# Mutating a minibinder against bacterial ApaG, step by step

The starting design was a 90-residue helical minibinder lying across the strands and adjoining loops of the bacterial protein ApaG. Nothing here was made or assayed in a lab, so every structure and every effect on binding is a prediction.

Target sequence: MKALFSHALTTGPVTVRVSVSYLPEQSEPQRGRWFWAYHVRIENEGDQPVQLLTRRWIITDARGARHSVEGEGVVGEQPVIQPGASYDYVSGCPLATTSGAMQGSYRMVGADGVTFDVAIPHFALIAPAVET

Starting binder: SNAWKRMFLAVLKKILKQQKERDPNYPMTEETLEEVSGIIFGFDDEKYDALLRSMSEEQLEGLLKIFKDSGFNMVIYIEAIEEELERVRR

Modelled complex:
């Protein structure tokens, strides 16, 4: 289980880790579709619970197009992450180019009701060269 | 294997259930979400555009909310919904 997460970024007591994989079986290059899966782990090393409320992603493609996606929760959940615990989820991103990048943030709330933003590390989306 | 289609659809259905608890008249059905998921993972962009054109403004807004809350960054498909909403609202 070495190198589970190649990207990490800490904001205050919260660390966000990301692992990304190109999925050839979920891609269709002949129709201009490339799909990546990403696994996110959110660790709370503080002494108070935190709850994920919203997320914002900024996604760029190889043509420089910039896409912003904002929504409530992740995968239909707004997890409460207890002190010393973590929360994991897996999701995906299709692009119309063979490469791109993702970055973003989560809006969290602590036990005191104060919200704060937690950064998601920037990571590249790279498909291997594919012959048609 | 379409494990990713099944995972995506399961998340969409979960969000739909949450929305219907808040609003029993929420303008979306499991049948439509099944159809959308099949079209997306079948890579049939023409069918996707046609399905969106058949939807009311309320249905488009409902689908957009579910997609945005899914956590799957379906940017291409989200943008298509937003473009159709802009067209319908003119």
């Amino acid at each position: 289980m070495k190198a589970l997460f190649s990207h990490a970024l800490t904001t205050g007591p919260v660390t966000v880790r990301v692992s990304v994989s190109y999925l050839p079986e979920q891609s269709e290059p002949q129709r201009g579709r490339w799909f990546w899966a990403y696994h996110v782990r959110i660790e709370n090393e503080g002494d108070q619970p935190v709850q994920l409320l919203t997320r914002r992603w900024i996604i760029t493609d190889a043509r420089g197009a910039r896409h912003s996606v904002e929504g409530e929760g992740v995968v239909g959940e707004q997890p409460v992450i207890q002190p010393g615990a973590s929360y994991d989820y897996v999701s995906g991103c299709p692009l119309a180019t063979t490469s791109g990048a993702m970055q973003g943030s989560y809006r969290m709330v602590g036990a005191d009701g104060v919200t704060f933003d937690v950064a998601i590390p920037h990571f590249a989306l790279i498909a291997p060269a594919v012959e048609t | 294997s379409n494990a990713w289609k099944r995972m995506f659809l399961a998340v969409l259905k979960k969000i739909l259930k949450q929305q219907k608890e808040r609003d029993p008249n929420y303008p979306m059905t499991e049948e439509t979400l099944e159809e959308v998921s099949g079209i997306i993972f079948g890579f049939d962009d023409e069918k996707y555009d046609a399905l969106l054109r058949s939807m009311s403004e309320e249905q488009l807004e409902g689908l957009l909310k579910i997609f945005k809350d899914s956590g799957f960054n379906m940017v291409i498909y989200i943008e298509a919904i937003e473009e159709e909403l802009e067209r319908v609202r003119r």

On the binder's first helix, Trp4 rested against target Leu23, Gln26, Phe35, Ala37, Val90 and Ser91, while later residues followed the target loop around Gly76. Binder Phe43 and Asp45 met target Arg33. The binder loop from Gly71 to Met74 ran along the target strand from Ser91 to Pro94, leading into a fifth helix that faced target Ile59, His67, Val69 and Leu95.

Each step below mutated the running best. Mutation labels always refer to the binder.

## Step 1: R22Y/G71Y/V75L/I76F

R22Y/G71Y/V75L/I76F scored far below the starting design, with no reliable binding pose. Binder Arg22 had formed a salt bridge with target Glu72, and the backbone of binder Gly71 had hydrogen-bonded to target Tyr38 and Ser91. Binder Val75 and Ile76 had rested on target Ile59 and Leu95, respectively. Crowding from the larger side chains is plausible, but no single mutation can be blamed.

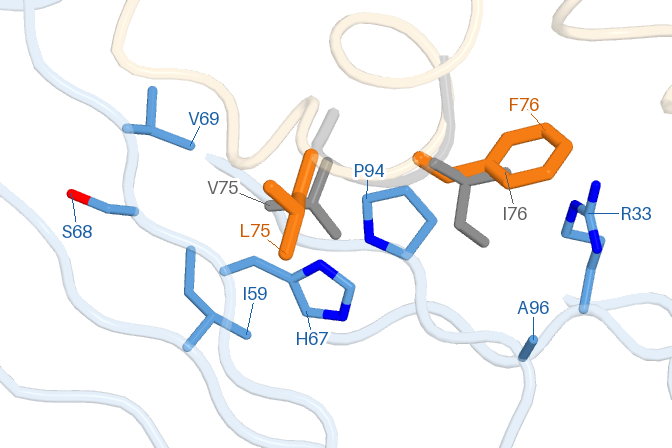
I76F and V75L, overlaid on the earlier design's pose near target Arg33, Ile59, His67 and Pro94, with old side chains gray, new ones orange and target residues blue. In every panel, a dashed line is a polar contact in that particular model; the description keeps to bonds found in a majority of the models.

## Step 2: W4H

W4H alone made a much poorer predicted binder, and the complex could not be modelled with confidence. Binder Trp4 had covered the largely nonpolar patch around target Leu23, Phe35, Ala37 and Val90. Histidine is smaller and more polar, so the patch probably needs the broad hydrophobic face of an indole.

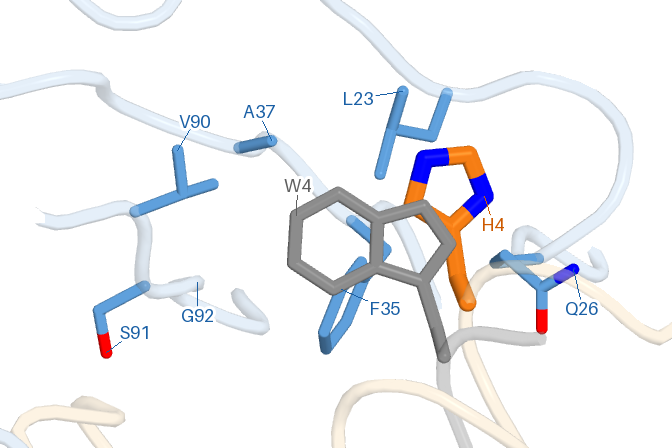
W4H beside target Leu23, Phe35, Ala37 and Val90.

## Step 3: Q18M

With Q18M, predicted binding was greatly improved, and this became the running best. Binder Gln18, on the first helix, had hydrogen-bonded to the backbone of target Gly76, whereas methionine only grazed that residue. The hydrogen bond to target Gln26 also passed from binder Ser1 to Asn2. These contacts do not explain so large a gain, though they show that the Gly76 bond was dispensable.

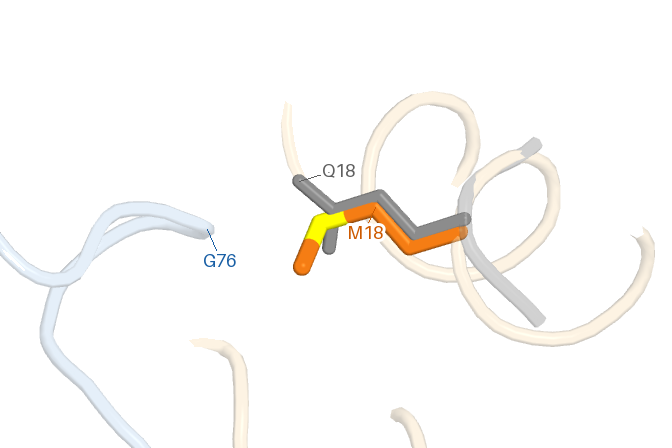
Q18M next to target Gly76.

## Step 4: V11A/I15D/D69N/F72L

V11A/I15D/D69N/F72L was far inferior by the score and yielded no trustworthy pose. Binder Val11 and Ile15 had lain against target Val75 and Gly76, binder Asp69 against target Glu72, and binder Phe72 against target Ser91 and Gly92. Neutralizing Asp69 should ease repulsion from the glutamate, but any benefit may have been swamped by shrinking two hydrophobic side chains and replacing a third with a charge.

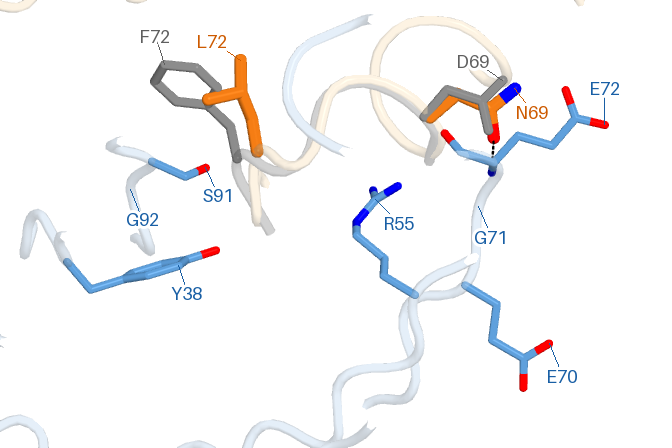
D69N and F72L near target Arg55, Glu72, Ser91 and Gly92.

## Step 5: F67L/F72Y/V75A/Y77I

F67L/F72Y/V75A/Y77I sharply reduced predicted binding. Binder position 67 had no lasting target contact either way, and binder Tyr72 kept its packing but lost the backbone hydrogen bond to target Ser91. On the fifth helix, Ala75 no longer reached target Ile59, and Ile77 gave up the tyrosine's contacts with target Arg33 and Pro94. Neighboring Ile76 lost its packing too, suggesting that this helix had loosened.

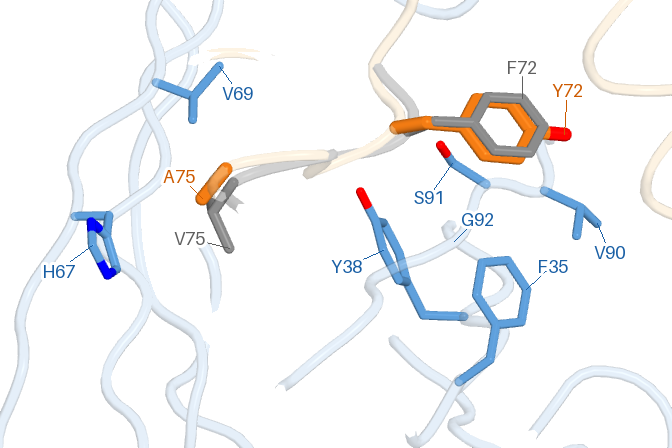
F72Y and V75A with target Tyr38, His67, Ser91 and Gly92.

## Step 6: N2L/D45N/F67H/I76V

N2L/D45N/F67H/I76V scored below the running best. Binder Leu2 could not keep the side-chain hydrogen bond to target Gln26, and neutral Asn45 lost the salt bridge to target Arg33. Binder position 67 still had no regular target partner. Binder Val76, a carbon shorter than isoleucine, fell away from target Arg33, Leu95 and Ala96. Any of these losses could have contributed.

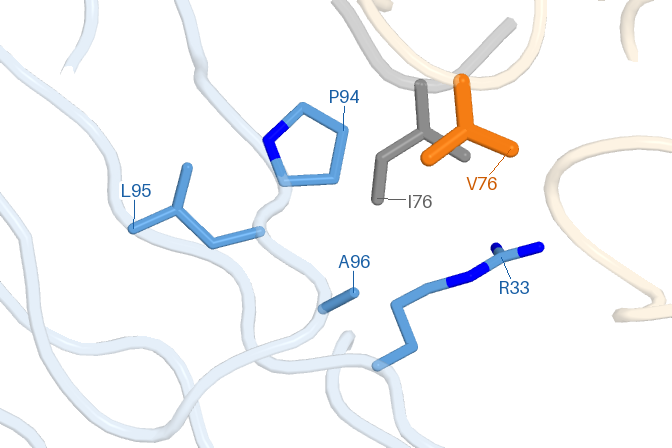
I76V facing target Arg33, Pro94, Leu95 and Ala96.

## Step 7: W4F/F43L/D45S/F72G

The variant carrying W4F/F43L/D45S/F72G was a far poorer predicted binder. Binder Phe4 still touched target Leu23 and Phe35 but missed Ala37 and Val90, consistent with a patch that wants a larger ring. Binder Leu43 stayed on target Arg33, although Ser45 made no salt bridge to it. Binder Gly72 kept the backbone bond to target Ser91 but had no side chain left to pack.

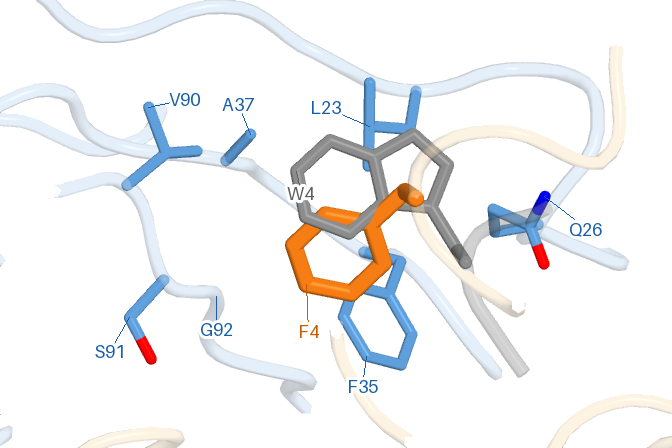
W4F against target Leu23, Phe35, Ala37 and Val90.

## Step 8: F43L/D45N

Predicted binding fell steeply with F43L/D45N. Binder Leu43 still lay on target Glu28 and Arg33, and it exchanged packing on Arg31 for a backbone hydrogen bond. Binder Asn45 lost the Arg33 salt bridge, and binder Ile76 slipped off target Arg33 and Leu95. An acid may help position this arginine for its neighbors, but D45N was never tried alone.

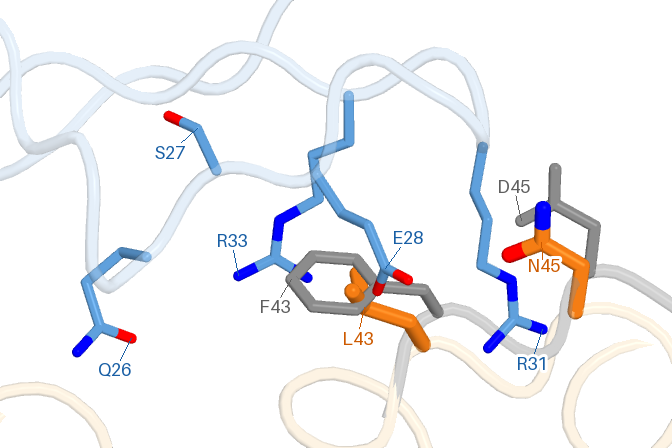
F43L and D45N by target Glu28, Arg31 and Arg33.

## Step 9: F41L/K68Y

F41L/K68Y scored well below the running best. Binder position 41, on the second helix, only brushed target Gln26 before and after. Binder Tyr68, on the fourth, kept the backbone bond to target Arg55 and added packing on Val69 and Glu70. Meanwhile, binder Asn73 and Tyr77 lost touch with target Met102 and Pro94, respectively, so the new packing may have come at the expense of the fit nearby.

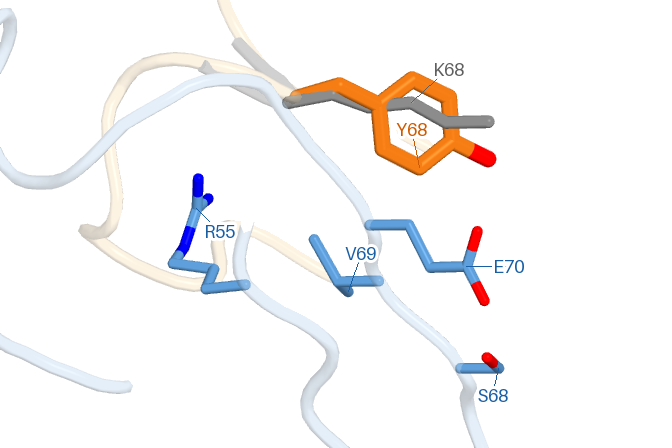
K68Y alongside target Arg55, Val69 and Glu70.

## Step 10: M18R/K68N

M18R/K68N was superior by the score and was carried forward as the running best. Binder Arg18 made only glancing contact with target Glu72 and Gly76, and binder Asn68 retained the backbone bond to target Arg55. The contacts offer no clear reason for the gain. One possibility is electrostatics, since a positive charge arrived near target Glu72 and another was removed near target Arg55.

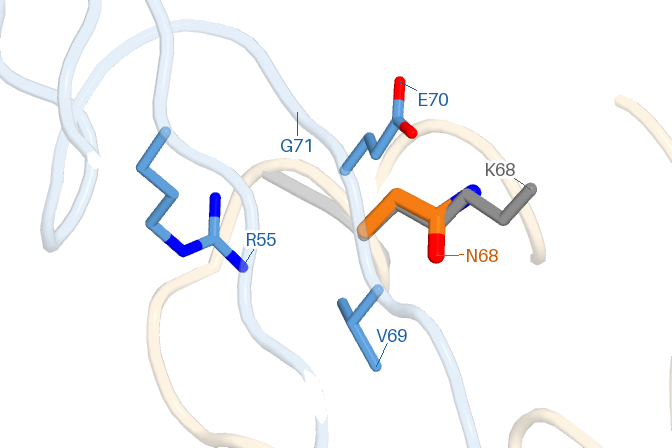
K68N with target Arg55, Val69, Glu70 and Gly71.

## Step 11: F41L/F43S/G71W/I78Y

F41L/F43S/G71W/I78Y gave a much poorer predicted binder whose placement on the target was uncertain. Binder Phe41 had hardly touched the target, but Phe43 had covered the loop around target Glu28, and binder Ile78 had rested on target Val69. As in step 1, a large aromatic replaced binder Gly71 and the pose was lost. That hints at limited room there, although other mutations came along both times.

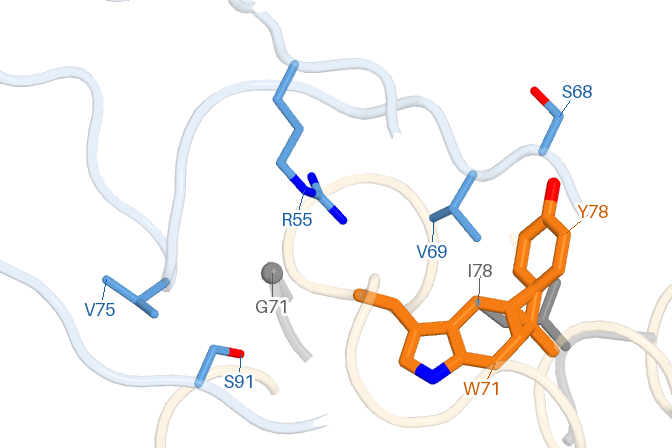
G71W and I78Y, overlaid on the earlier design's pose near target Arg55, Val69, Val75 and Ser91.

## Step 12: V11I/D69T/S70V/V75F

V11I/D69T/S70V/V75F brought a large drop in predicted binding. Binder Ile11 stayed on target Val75, and binder Phe75 added target Leu95 to the Ile59 and His67 contacts. However, binder Thr69 and Val70 lost the hydrogen bonds to the backbone of target Glu72 and Val75, and binder Lys65 lost its salt bridge to target Glu72. Both new residues are beta-branched and tend to fit helices poorly, which may have disturbed the end of the fourth helix.

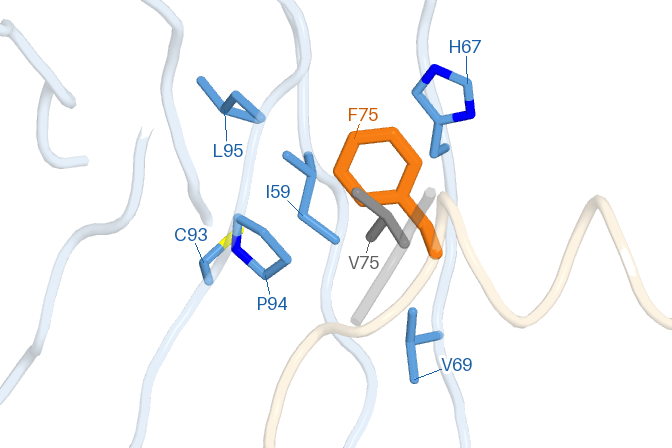
V75F among target Ile59, His67, Val69 and Leu95.

## Step 13: M7D/R22D/F43L/N68D

By the score, M7D/R22D/F43L/N68D was greatly inferior. Binder Asp7 lost a faint contact with target Val90, and binder Asp22 forfeited the salt bridge to target Glu72. Binder Leu43 remained on target Glu28 and Arg33, and binder Asp68 kept the backbone bond to target Arg55. Binder Trp4 also shifted off target Ala37 and Val90. Added negative charge may suit this face poorly, especially opposite Glu72.

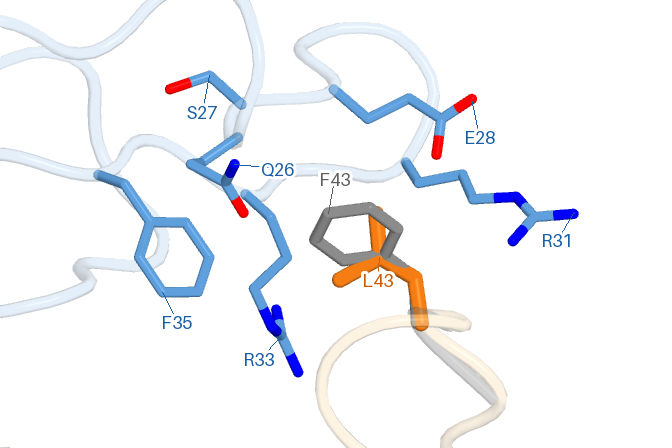
F43L near target Glu28, Arg31, Arg33 and Phe35.

## Step 14: M7R/I15V/N73P/E79S

M7R/I15V/N73P/E79S improved predicted binding and became the running best. Binder Arg7 and Val15 only skimmed target Val90 and Gly76, respectively, while binder Ser79 hydrogen-bonded to target His67, where glutamate had only packed.

Binder Asn73 had sat against target Trp57, Ile59 and Cys93, hydrogen-bonding to Tyr38 and Gly92. Proline gave up those bonds but packed against all of these residues plus Met102. The backbone bond from binder Phe72 to target Ser91 also disappeared. A rigid, nonpolar ring plausibly suits this hydrophobic pocket, but the gain belongs to the mutations as a group.

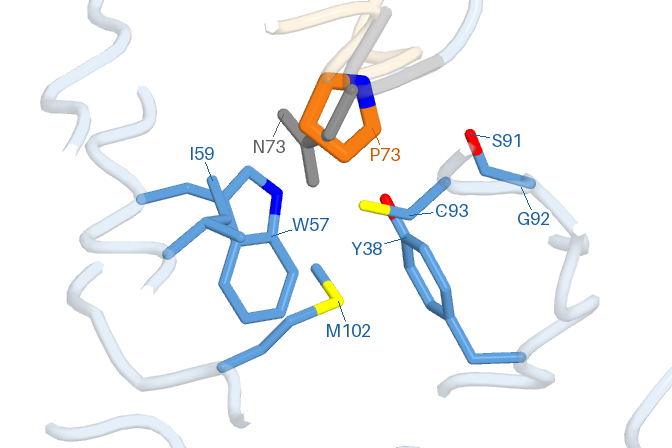
N73P among target Tyr38, Trp57, Ile59, Cys93 and Met102.

## Step 15: V75R

V75R by itself scored far below the running best. Binder Val75 had packed on target Ile59 and His67. Arginine left Ile59, reaching instead to target Val69 and the backbone of Ser68, and binder Ser79 lost its bond to target His67. A compact hydrophobic side chain seems to fit best here, which agrees with the losses in variants carrying alanine, leucine or phenylalanine.

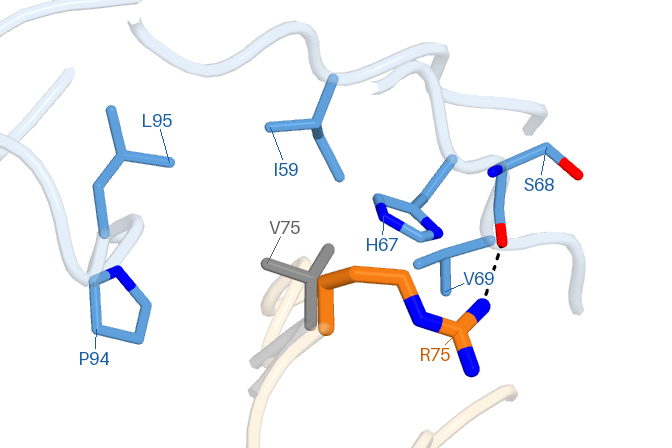
V75R beside target Ile59, His67, Ser68 and Val69.

## Step 16: K14E/F43L

K14E/F43L was a poorer predicted binder than the running best. Binder Lys14 had packed on target Gly76 and formed a salt bridge with Glu77. Glutamate broke that bridge and put like charges near each other, a plausible cause of the decline. Binder Leu43 kept the packing on target Glu28 and Arg33, but its share of the effect cannot be separated.

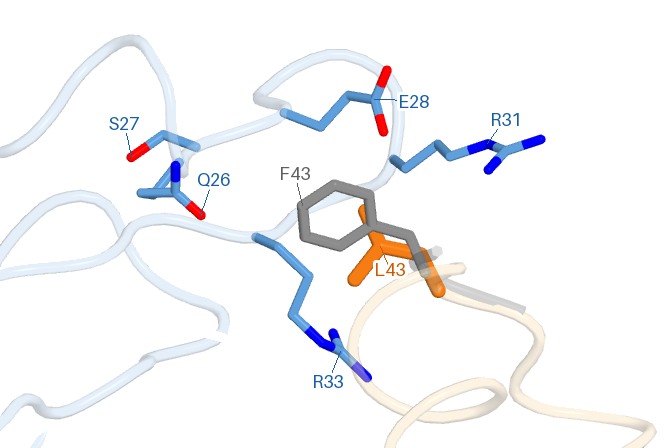
F43L with target Ser27, Glu28, Arg31 and Arg33.

## Step 17: F41L/I76M

Predicted binding was reduced by F41L/I76M. Binder Leu41 lost a marginal contact with target Gln26. Binder Met76 stayed on target Arg33 and Leu95 but traded Ala96 for Pro94, and binder Pro73 stopped packing on target Gly92. Flexible methionine may fill this site less snugly than isoleucine, though F41L could also have affected the binder's own packing.

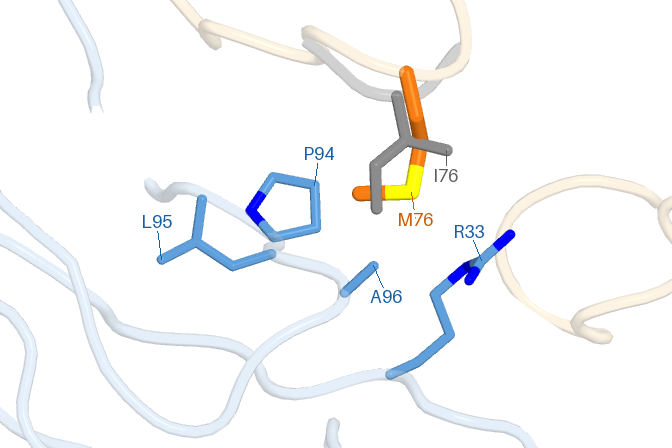
I76M against target Arg33, Pro94, Leu95 and Ala96.

## Step 18: F43N/M74F

F43N/M74F left predicted binding about unchanged and was not kept. Binder Asn43 hydrogen-bonded to target Glu28 and still touched Arg33, so an aromatic ring is apparently not essential on this polar loop. Binder Phe74 added target Phe35 to its Pro94 contact, while binder Gly71 lost its backbone bonds to target Tyr38 and Ser91. Gains and losses may have cancelled out.

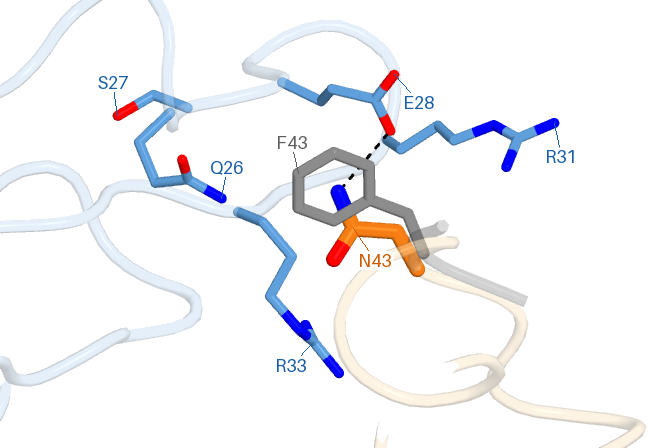
F43N by target Ser27, Glu28, Arg31 and Arg33.

## The final design and what ApaG wants

The best design overall came from step 14. It carried M7R/I15V/Q18R/K68N/N73P/E79S relative to the start, scored far above it, and had a confidently predicted interface.

Final binder: SNAWKRRFLAVLKKVLKRQKERDPNYPMTEETLEEVSGIIFGFDDEKYDALLRSMSEEQLEGLLKIFNDSGFPMVIYISAIEEELERVRR

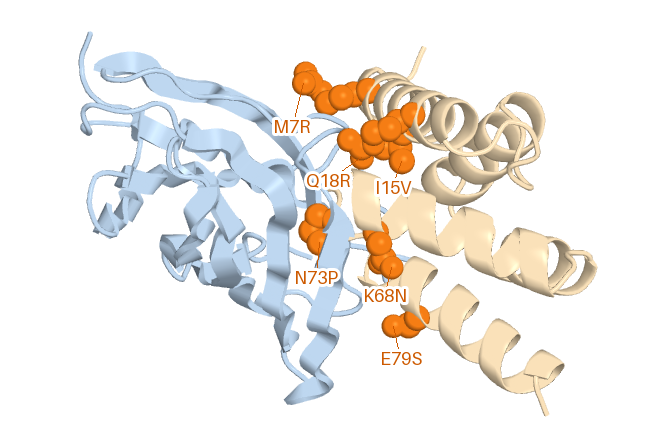
The whole final complex, with the target pale blue, the binder pale orange and side chains that differ from the start as orange spheres.

The predictions favor a binder with well-fitted hydrophobic anchors. Single mutations give the clearest support to binder Trp4, over target Leu23, Phe35, Ala37 and Val90, and to compact binder Val75, against target Ile59 and His67. Combined mutations point more tentatively to binder Pro73 in the pocket at target Trp57 and Cys93, binder Ile76 on target Leu95 and Ala96, and glycine at binder position 71.

Around those anchors, the predictions favor complementary charges: binder Lys14 for target Glu77, binder Arg22 and Lys65 for target Glu72, and binder Asp45 for target Arg33. Methionine or arginine at binder position 18 featured in improved designs, as did a small hydrogen-bonding Ser79 facing target His67.

They argue against shrinking Trp4, putting bulk at binder position 71 or bulk or charge at 75, and placing acids opposite the target's glutamates. New contacts alone were a poor guide, since several variants gained them while losing others nearby and scored lower.